Biochemist: The target is a DsrE family protein, with this sequence: MKIGIIIETKEYEKAWNAFRFAVTAKKQNHEVKVFLMGEAVECEGLTHEKYNVDEQLKSFVAIGGEILACGTCLKSRQLNETDACPISTMIDCVNLVVWADKTVTF

The binder is a nanobody, which starts as: QVQLVESGGGVVQPGRSLRLSCAASGFTADFFIEGWYRQAPGKQRELVASILNSNGYIDYADSVKGRFTISRDNSKNTMYLQMNSLKPEDTAVYYCARVERFLRGRPGEYDYWGQGTQVTVSS

Predicted structure:
Amino acid sequence: MKIGIIIETKEYEKAWNAFRFAVTAKKQNHEVKVFLMGEAVECEGLTHEKYNVDEQLKSFVAIGGEILACGTCLKSRQLNETDACPISTMIDCVNLVVWADKTVTF
Amino acid sequence: QVQLVESGGGVVQPGRSLRLSCAASGFTADFFIEGWYRQAPGKQRELVASILNSNGYIDYADSVKGRFTISRDNSKNTMYLQMNSLKPEDTAVYYCARVERFLRGRPGEYDYWGQGTQVTVSS
Repeated sequence: MKIGIIIETKEYEKAWNAFRFAVTAKKQNHEVKVFLMGEAVECEGLTHEKYNVDEQLKSFVAIGGEILACGTCLKSRQLNETDACPISTMIDCVNLVVWADKTVTF
Repeated sequence: QVQLVESGGGVVQPGRSLRLSCAASGFTADFFIEGWYRQAPGKQRELVASILNSNGYIDYADSVKGRFTISRDNSKNTMYLQMNSLKPEDTAVYYCARVERFLRGRPGEYDYWGQGTQVTVSS
């Protein structure tokens, strides 16, 4: 089955569970793609004693998982730019939804 | 200075074994994926095996499953590839690599590579 996962939060427990869901789906032999938007583009590097988001994100990649991130959302957080998410970033998100048999949002 | 150094390559007969080592130094990331890649003459570089340092999640290329074993000694910051039942088609330069950031589209993302070690399997 093709599963698309959209992650919008960097809250430790929620993001941790989102990547844990992604890992579990990959281990069950589903095709899984993750799209990060909003504050979730900050998820790589988030560490926590119980809800280590960075480790779960890297676990997903380590078993062949694919992660996409909103480029405009990354730029605006690093450079304080005011540009909206570019159409190419939203096109990637729409393409993920069209590709997927099921879509889940965290 | 960050550095990856491969060792253990050589020339062996079919059916024999080799063990490759990759010593890492100068790195500070808590979580990373290290892997072995190989490139035969005239071919593109391909993933052989990879491992996540923390929980040991592993991926193998289909062509090496059951014959090769990847492992890591975190106390020595060293990754290993045990290559059993070697075949002539395993002949290649073997590279270790480390990836510490995975989000695409961020400036400054790097793959780190060693210089390679030659493995030759011939009669």

Where do they meet?

Structural biologist: The site centers on a target helix carrying D54, E55, K58, S59, V61, A62 and I63, with K27, the strand residue L36 and the loop residue E44 nearby. All three of the nanobody's binding loops, the CDRs, take part. Numbering is sequential along each chain, with no antibody scheme. Every structure and binding effect we discuss is computed, and none is measured.

Biochemist: Let's compare each variant with the best design so far, its parent. What does the swap F32L in CDR1 do?

Structural biologist: It is predicted to be deleterious. Binder F32 only grazes target K58, yet the leucine variant has no reliable binding pose. So faint a contact doesn't explain the loss, though the ring may help shape the loop. F32 stays.

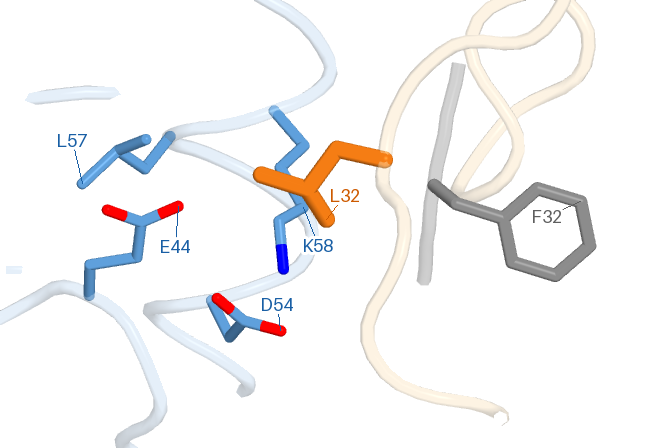
F32L laid onto the parent's pose near target E44, D54, L57 and K58, with the old side chain gray, the new one orange and target residues blue. These views use one predicted model apiece and draw its polar contacts as dashes; the text follows the consensus of the predictions, so the two can differ.

Biochemist: And Y57R, in CDR2?

Structural biologist: That variant scores below the parent. The tyrosine hydrogen-bonds to target K27 and packs against K27, S59 and I63, while the arginine variant cannot be placed with confidence. Trading a flat ring for a positive charge beside a lysine plausibly costs packing and adds repulsion.

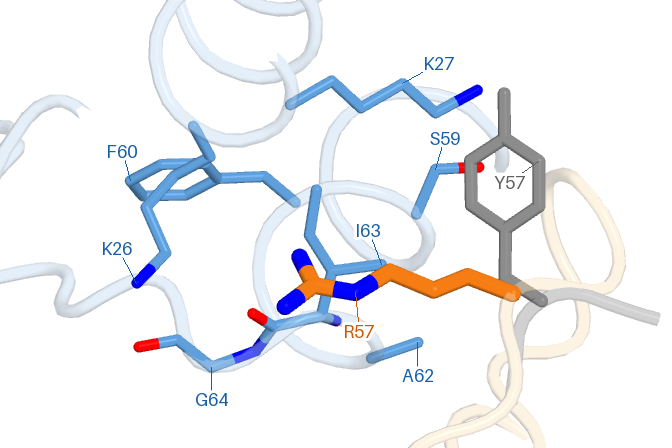
Y57R laid onto the parent's pose, with target residues including K27, S59 and I63.

Biochemist: What about F31L, in CDR1?

Structural biologist: It gives a better predicted binder and becomes the parent. Phenylalanine lies against target N52, D54 and E55, with a backbone hydrogen bond to K58. Leucine gives up that bond and N52, but packs against D54, E55 and K58. Elsewhere, binder D59 gains a backbone-to-backbone hydrogen bond with target A62. The smaller side chain may let the nanobody settle more closely along the helix.

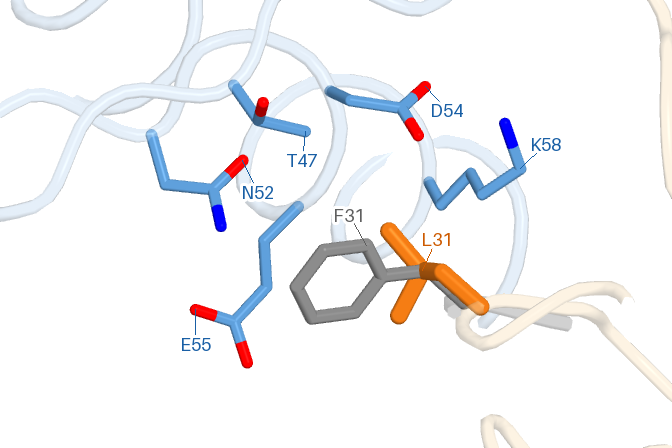
F31L beside target T47, N52, D54, E55 and K58.

Biochemist: How does S54T in CDR2 fare?

Structural biologist: It is predicted to be neutral. Serine and threonine each offer a hydroxyl, and both hydrogen-bond to target E55. The extra methyl seems to add nothing, so serine remains.

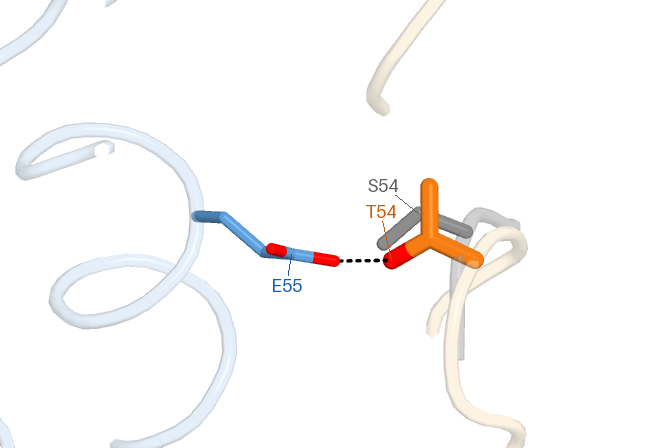
S54T beside target E55.

Biochemist: What happens with R101Y, in CDR3?

Structural biologist: It is computed to be strongly unfavorable. In the parent, the arginine rests against target E44, putting a positive side chain by a negative one. With tyrosine, no dependable pose emerges. Losing the charge match is a likely cause, although the rigid ring may also fit poorly.

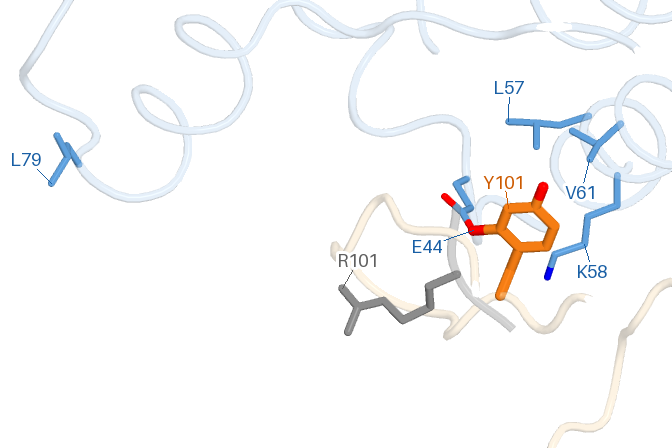
R101Y with target E44, L57, K58, V61 and L79.

Biochemist: Suppose L31N in CDR1 and Y57F in CDR2 go in together?

Structural biologist: The pair underperforms badly in silico, and neither is kept. Binder L31 packs along target D54, E55 and K58, and binder Y57 hydrogen-bonds to target K27. Asparagine makes the first position polar, and phenylalanine removes the hydroxyl from the second. The variant has no trustworthy pose, and either swap or both could be responsible.

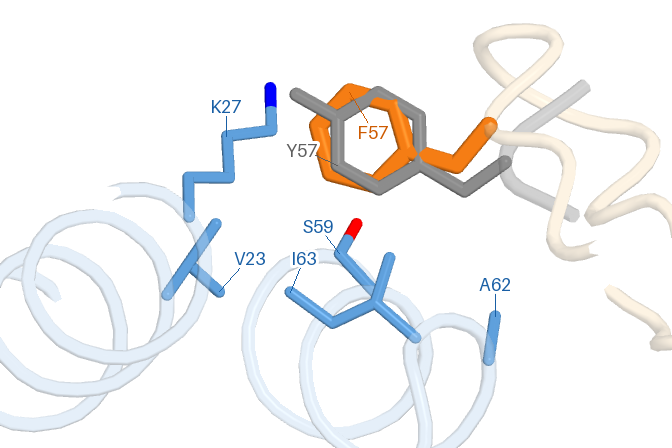
Y57F with target V23, K27, S59, A62 and I63.

Biochemist: And F102V, in CDR3?

Structural biologist: This swap is predicted to be beneficial and is carried forward. Phenylalanine contacts target E44, K58 and V61. Valine packs only against V61, but preserves the backbone hydrogen bond to E44. Meanwhile, binder S50 gains a hydrogen bond to the backbone of target A62, and binder L103 reaches target I67. My inference is that the ring is bulkier than this spot needs, and trimming it lets other residues engage.

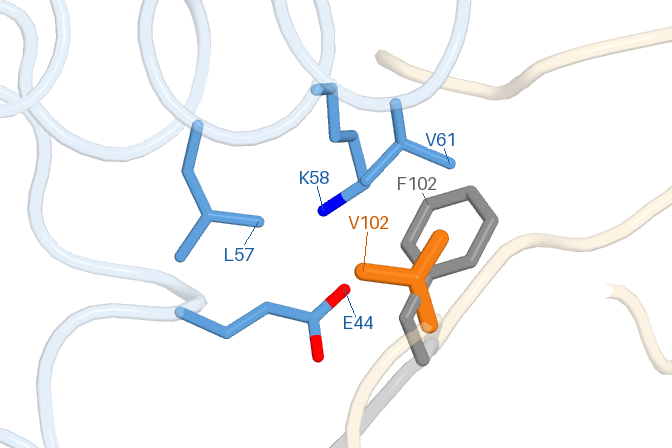
F102V with target E44, L57, K58 and V61.

Biochemist: What about its neighbor, with L103I?

Structural biologist: It scores level with the parent, so leucine stays. Both isomers touch target L36 and E44 and make a backbone hydrogen bond to E44. Isoleucine exchanges contact with target I67 for L57 and L74, apparently an even trade within one hydrophobic patch.

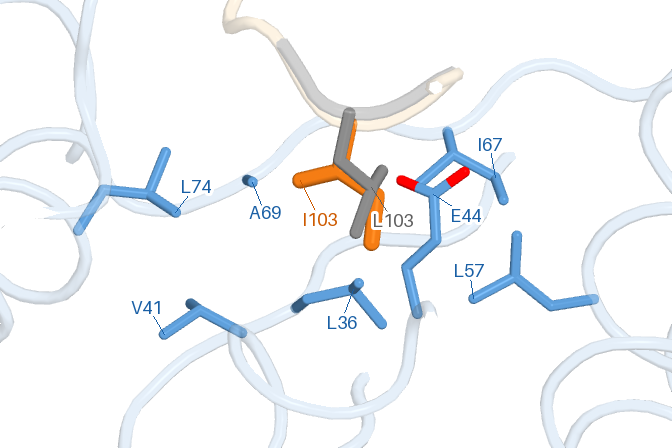
L103I among target residues including L36, E44, L57, I67 and L74.

Biochemist: Back in CDR1, what does I33M do?

Structural biologist: It makes a poorer predicted binder. Isoleucine covers target K58, V61 and A62, whereas methionine keeps only V61 and A62. The hydrogen bond from binder S50 to target A62 also disappears. A compact, branched side chain seems to fit this helix face better than a long, flexible one.

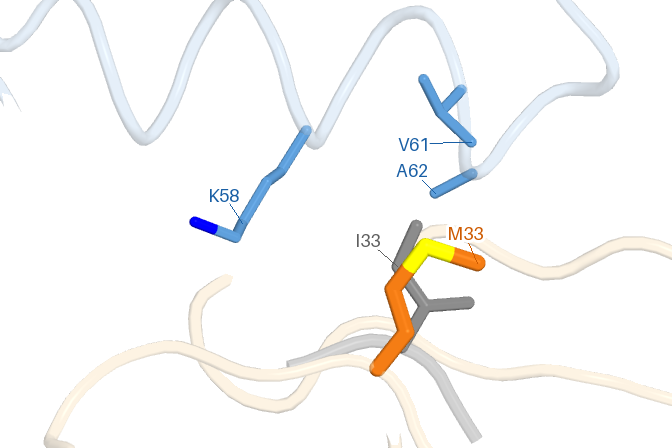
I33M against target K58, V61 and A62.

Biochemist: And I33M combined with P107M in CDR3?

Structural biologist: That also scores below the parent. Methionine 33 again misses target K58, and binder S50 again loses its hydrogen bond, although binder L52 picks up target A62. Binder P107 brushes target I67 and L68, while its replacement makes no consistent contact. Since I33M is unfavorable alone, it could account for the result, and neither swap is retained.

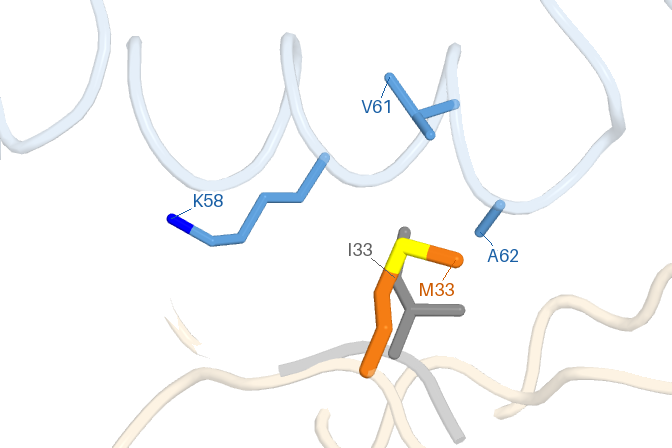
I33M in the double variant, with target K58, V61 and A62.

Biochemist: How about S54G in CDR2 with L103R in CDR3?

Structural biologist: Together they are predicted to be severely deleterious, leaving no convincing pose. Glycine removes the hydroxyl that bonds to target E55. Arginine puts a charge where leucine meets the hydrophobic target residues L36 and I67, which could be costly even with E44 nearby. This variant can't separate the two effects.

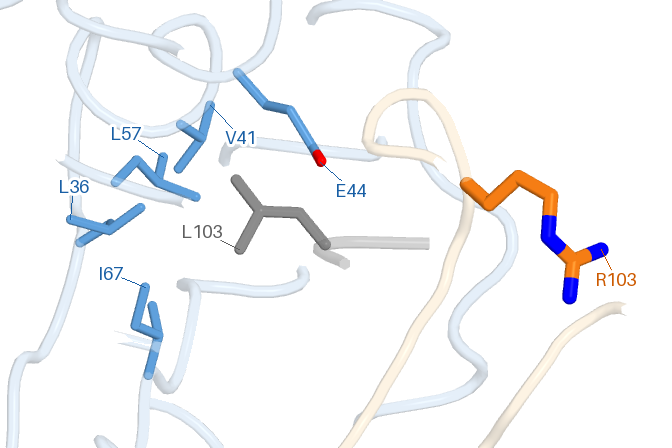
L103R laid onto the parent's pose, with target L36, V41, E44, L57 and I67.

Biochemist: What comes of I58V in CDR2 with R104S in CDR3?

Structural biologist: The variant outperforms the parent in silico and replaces it. Binder position 58 only skims target A62 and I63 with either side chain. Binder R104 forms a salt bridge with target E81, which serine gives up for a glancing contact with target L74. These contacts don't explain the gain, and neither swap can take the credit alone. The salt bridge does appear dispensable.

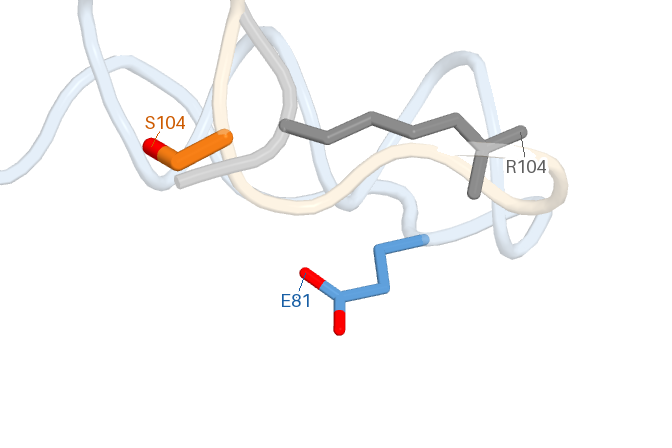
R104S with target E81.

Biochemist: What does S54K do in CDR2?

Structural biologist: It is computed to be unfavorable. Lysine might look like a natural partner for target E55, but it hardly makes contact, and serine's hydrogen bond is lost. Given that threonine is tolerated, a short hydroxyl-bearing side chain probably suits the spacing better than a long, charged one.

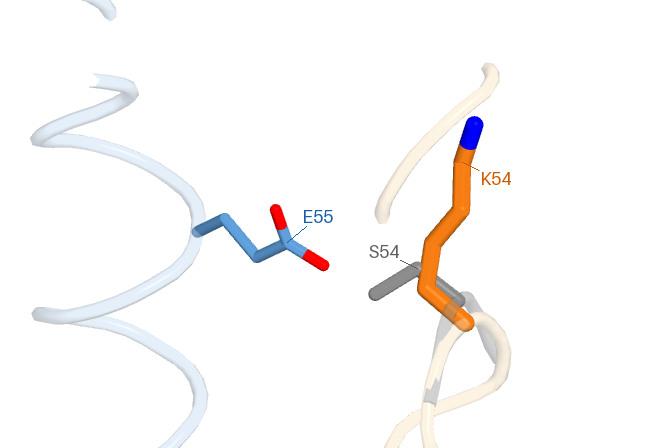
S54K beside target E55.

Biochemist: And P107Q, in CDR3?

Structural biologist: Predicted binding is essentially unchanged. In this parent, proline has no persistent target contact, and glutamine just brushes target P86. The position looks peripheral, and proline stays.

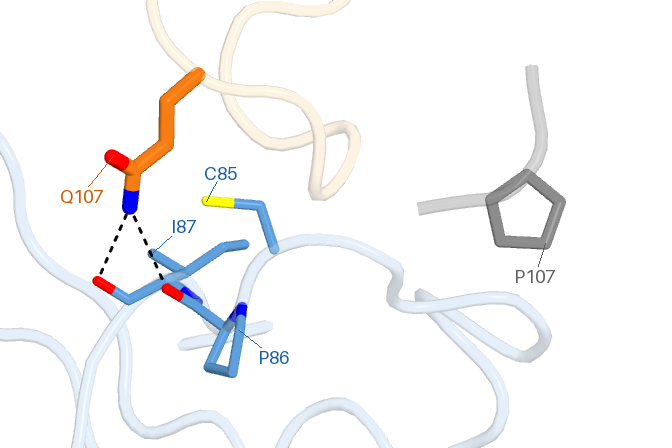
P107Q with the parent laid onto the variant's pose, near target C85, P86 and I87.

Biochemist: What about I33A, in CDR1?

Structural biologist: It scores far below the parent. Isoleucine spans target K58, V61 and A62, while the alanine variant has no well-defined pose. A lone methyl presumably leaves too much of that surface uncovered. Taken with methionine, this suggests that both size and shape matter here.

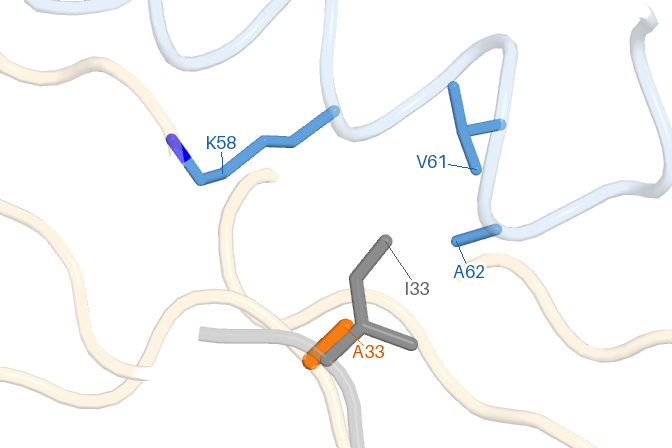
I33A laid onto the parent's pose, with target K58, V61 and A62.

Biochemist: And L31V, in the same loop?

Structural biologist: It is a poorer predicted binder. Valine packs against target K58 and makes a backbone hydrogen bond to it, but loses leucine's contacts with D54 and E55. Phenylalanine makes that bond too and also ranks below leucine, so side-chain fit seems to count for more. Valine is probably too short.

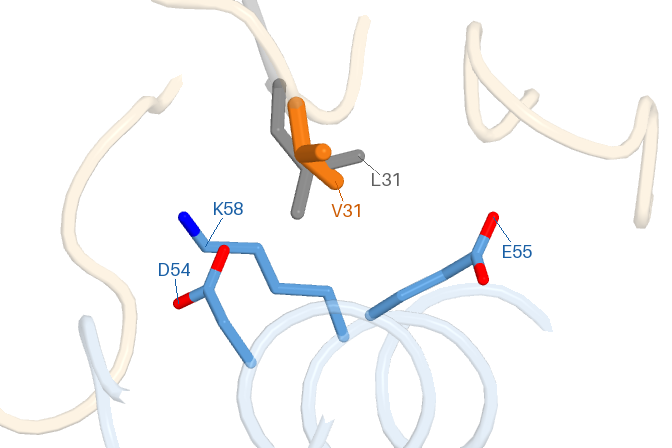
L31V with target D54, E55 and K58.

Biochemist: Which design ranks best overall?

Structural biologist: The one carrying F31L, I58V, F102V and R104S: QVQLVESGGGVVQPGRSLRLSCAASGFTADLFIEGWYRQAPGKQRELVASILNSNGYVDYADSVKGRFTISRDNSKNTMYLQMNSLKPEDTAVYYCARVERVLSGRPGEYDYWGQGTQVTVSS

It scores far above the start, and its modelled interface is moderately confident.

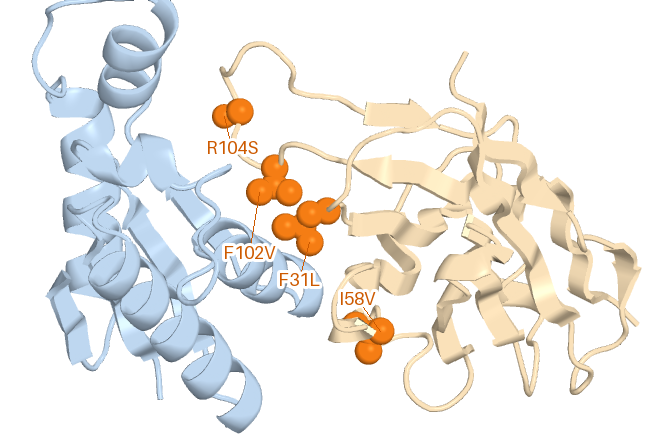
The whole final complex, with the target pale blue, the binder pale orange and side chains that differ from the start as orange spheres.

Biochemist: So what does this target want from a binder?

Structural biologist: The predictions favor medium-sized aliphatic side chains along the target helix: leucine at binder position 31 against D54, E55 and K58, isoleucine at 33 across K58, V61 and A62, and valine at 102 on V61. Either leucine or isoleucine at 103 suits the patch around target L36.

Around that core, they favor a small hydroxyl-bearing residue at binder position 54 for target E55, tyrosine at 57 for target K27, and arginine at 101, which forms a salt bridge with target E44 in the best design. Backbone hydrogen bonds complete the modelled interface, from binder residues 102 and 103 to target E44, from 100 to K58 and from 59 to A62.

On the binder, the predictions argue against phenylalanine at 31 or 102, valine at 31, leucine at 32, alanine or methionine at 33, long positive side chains at 54 or 57, and tyrosine at 101.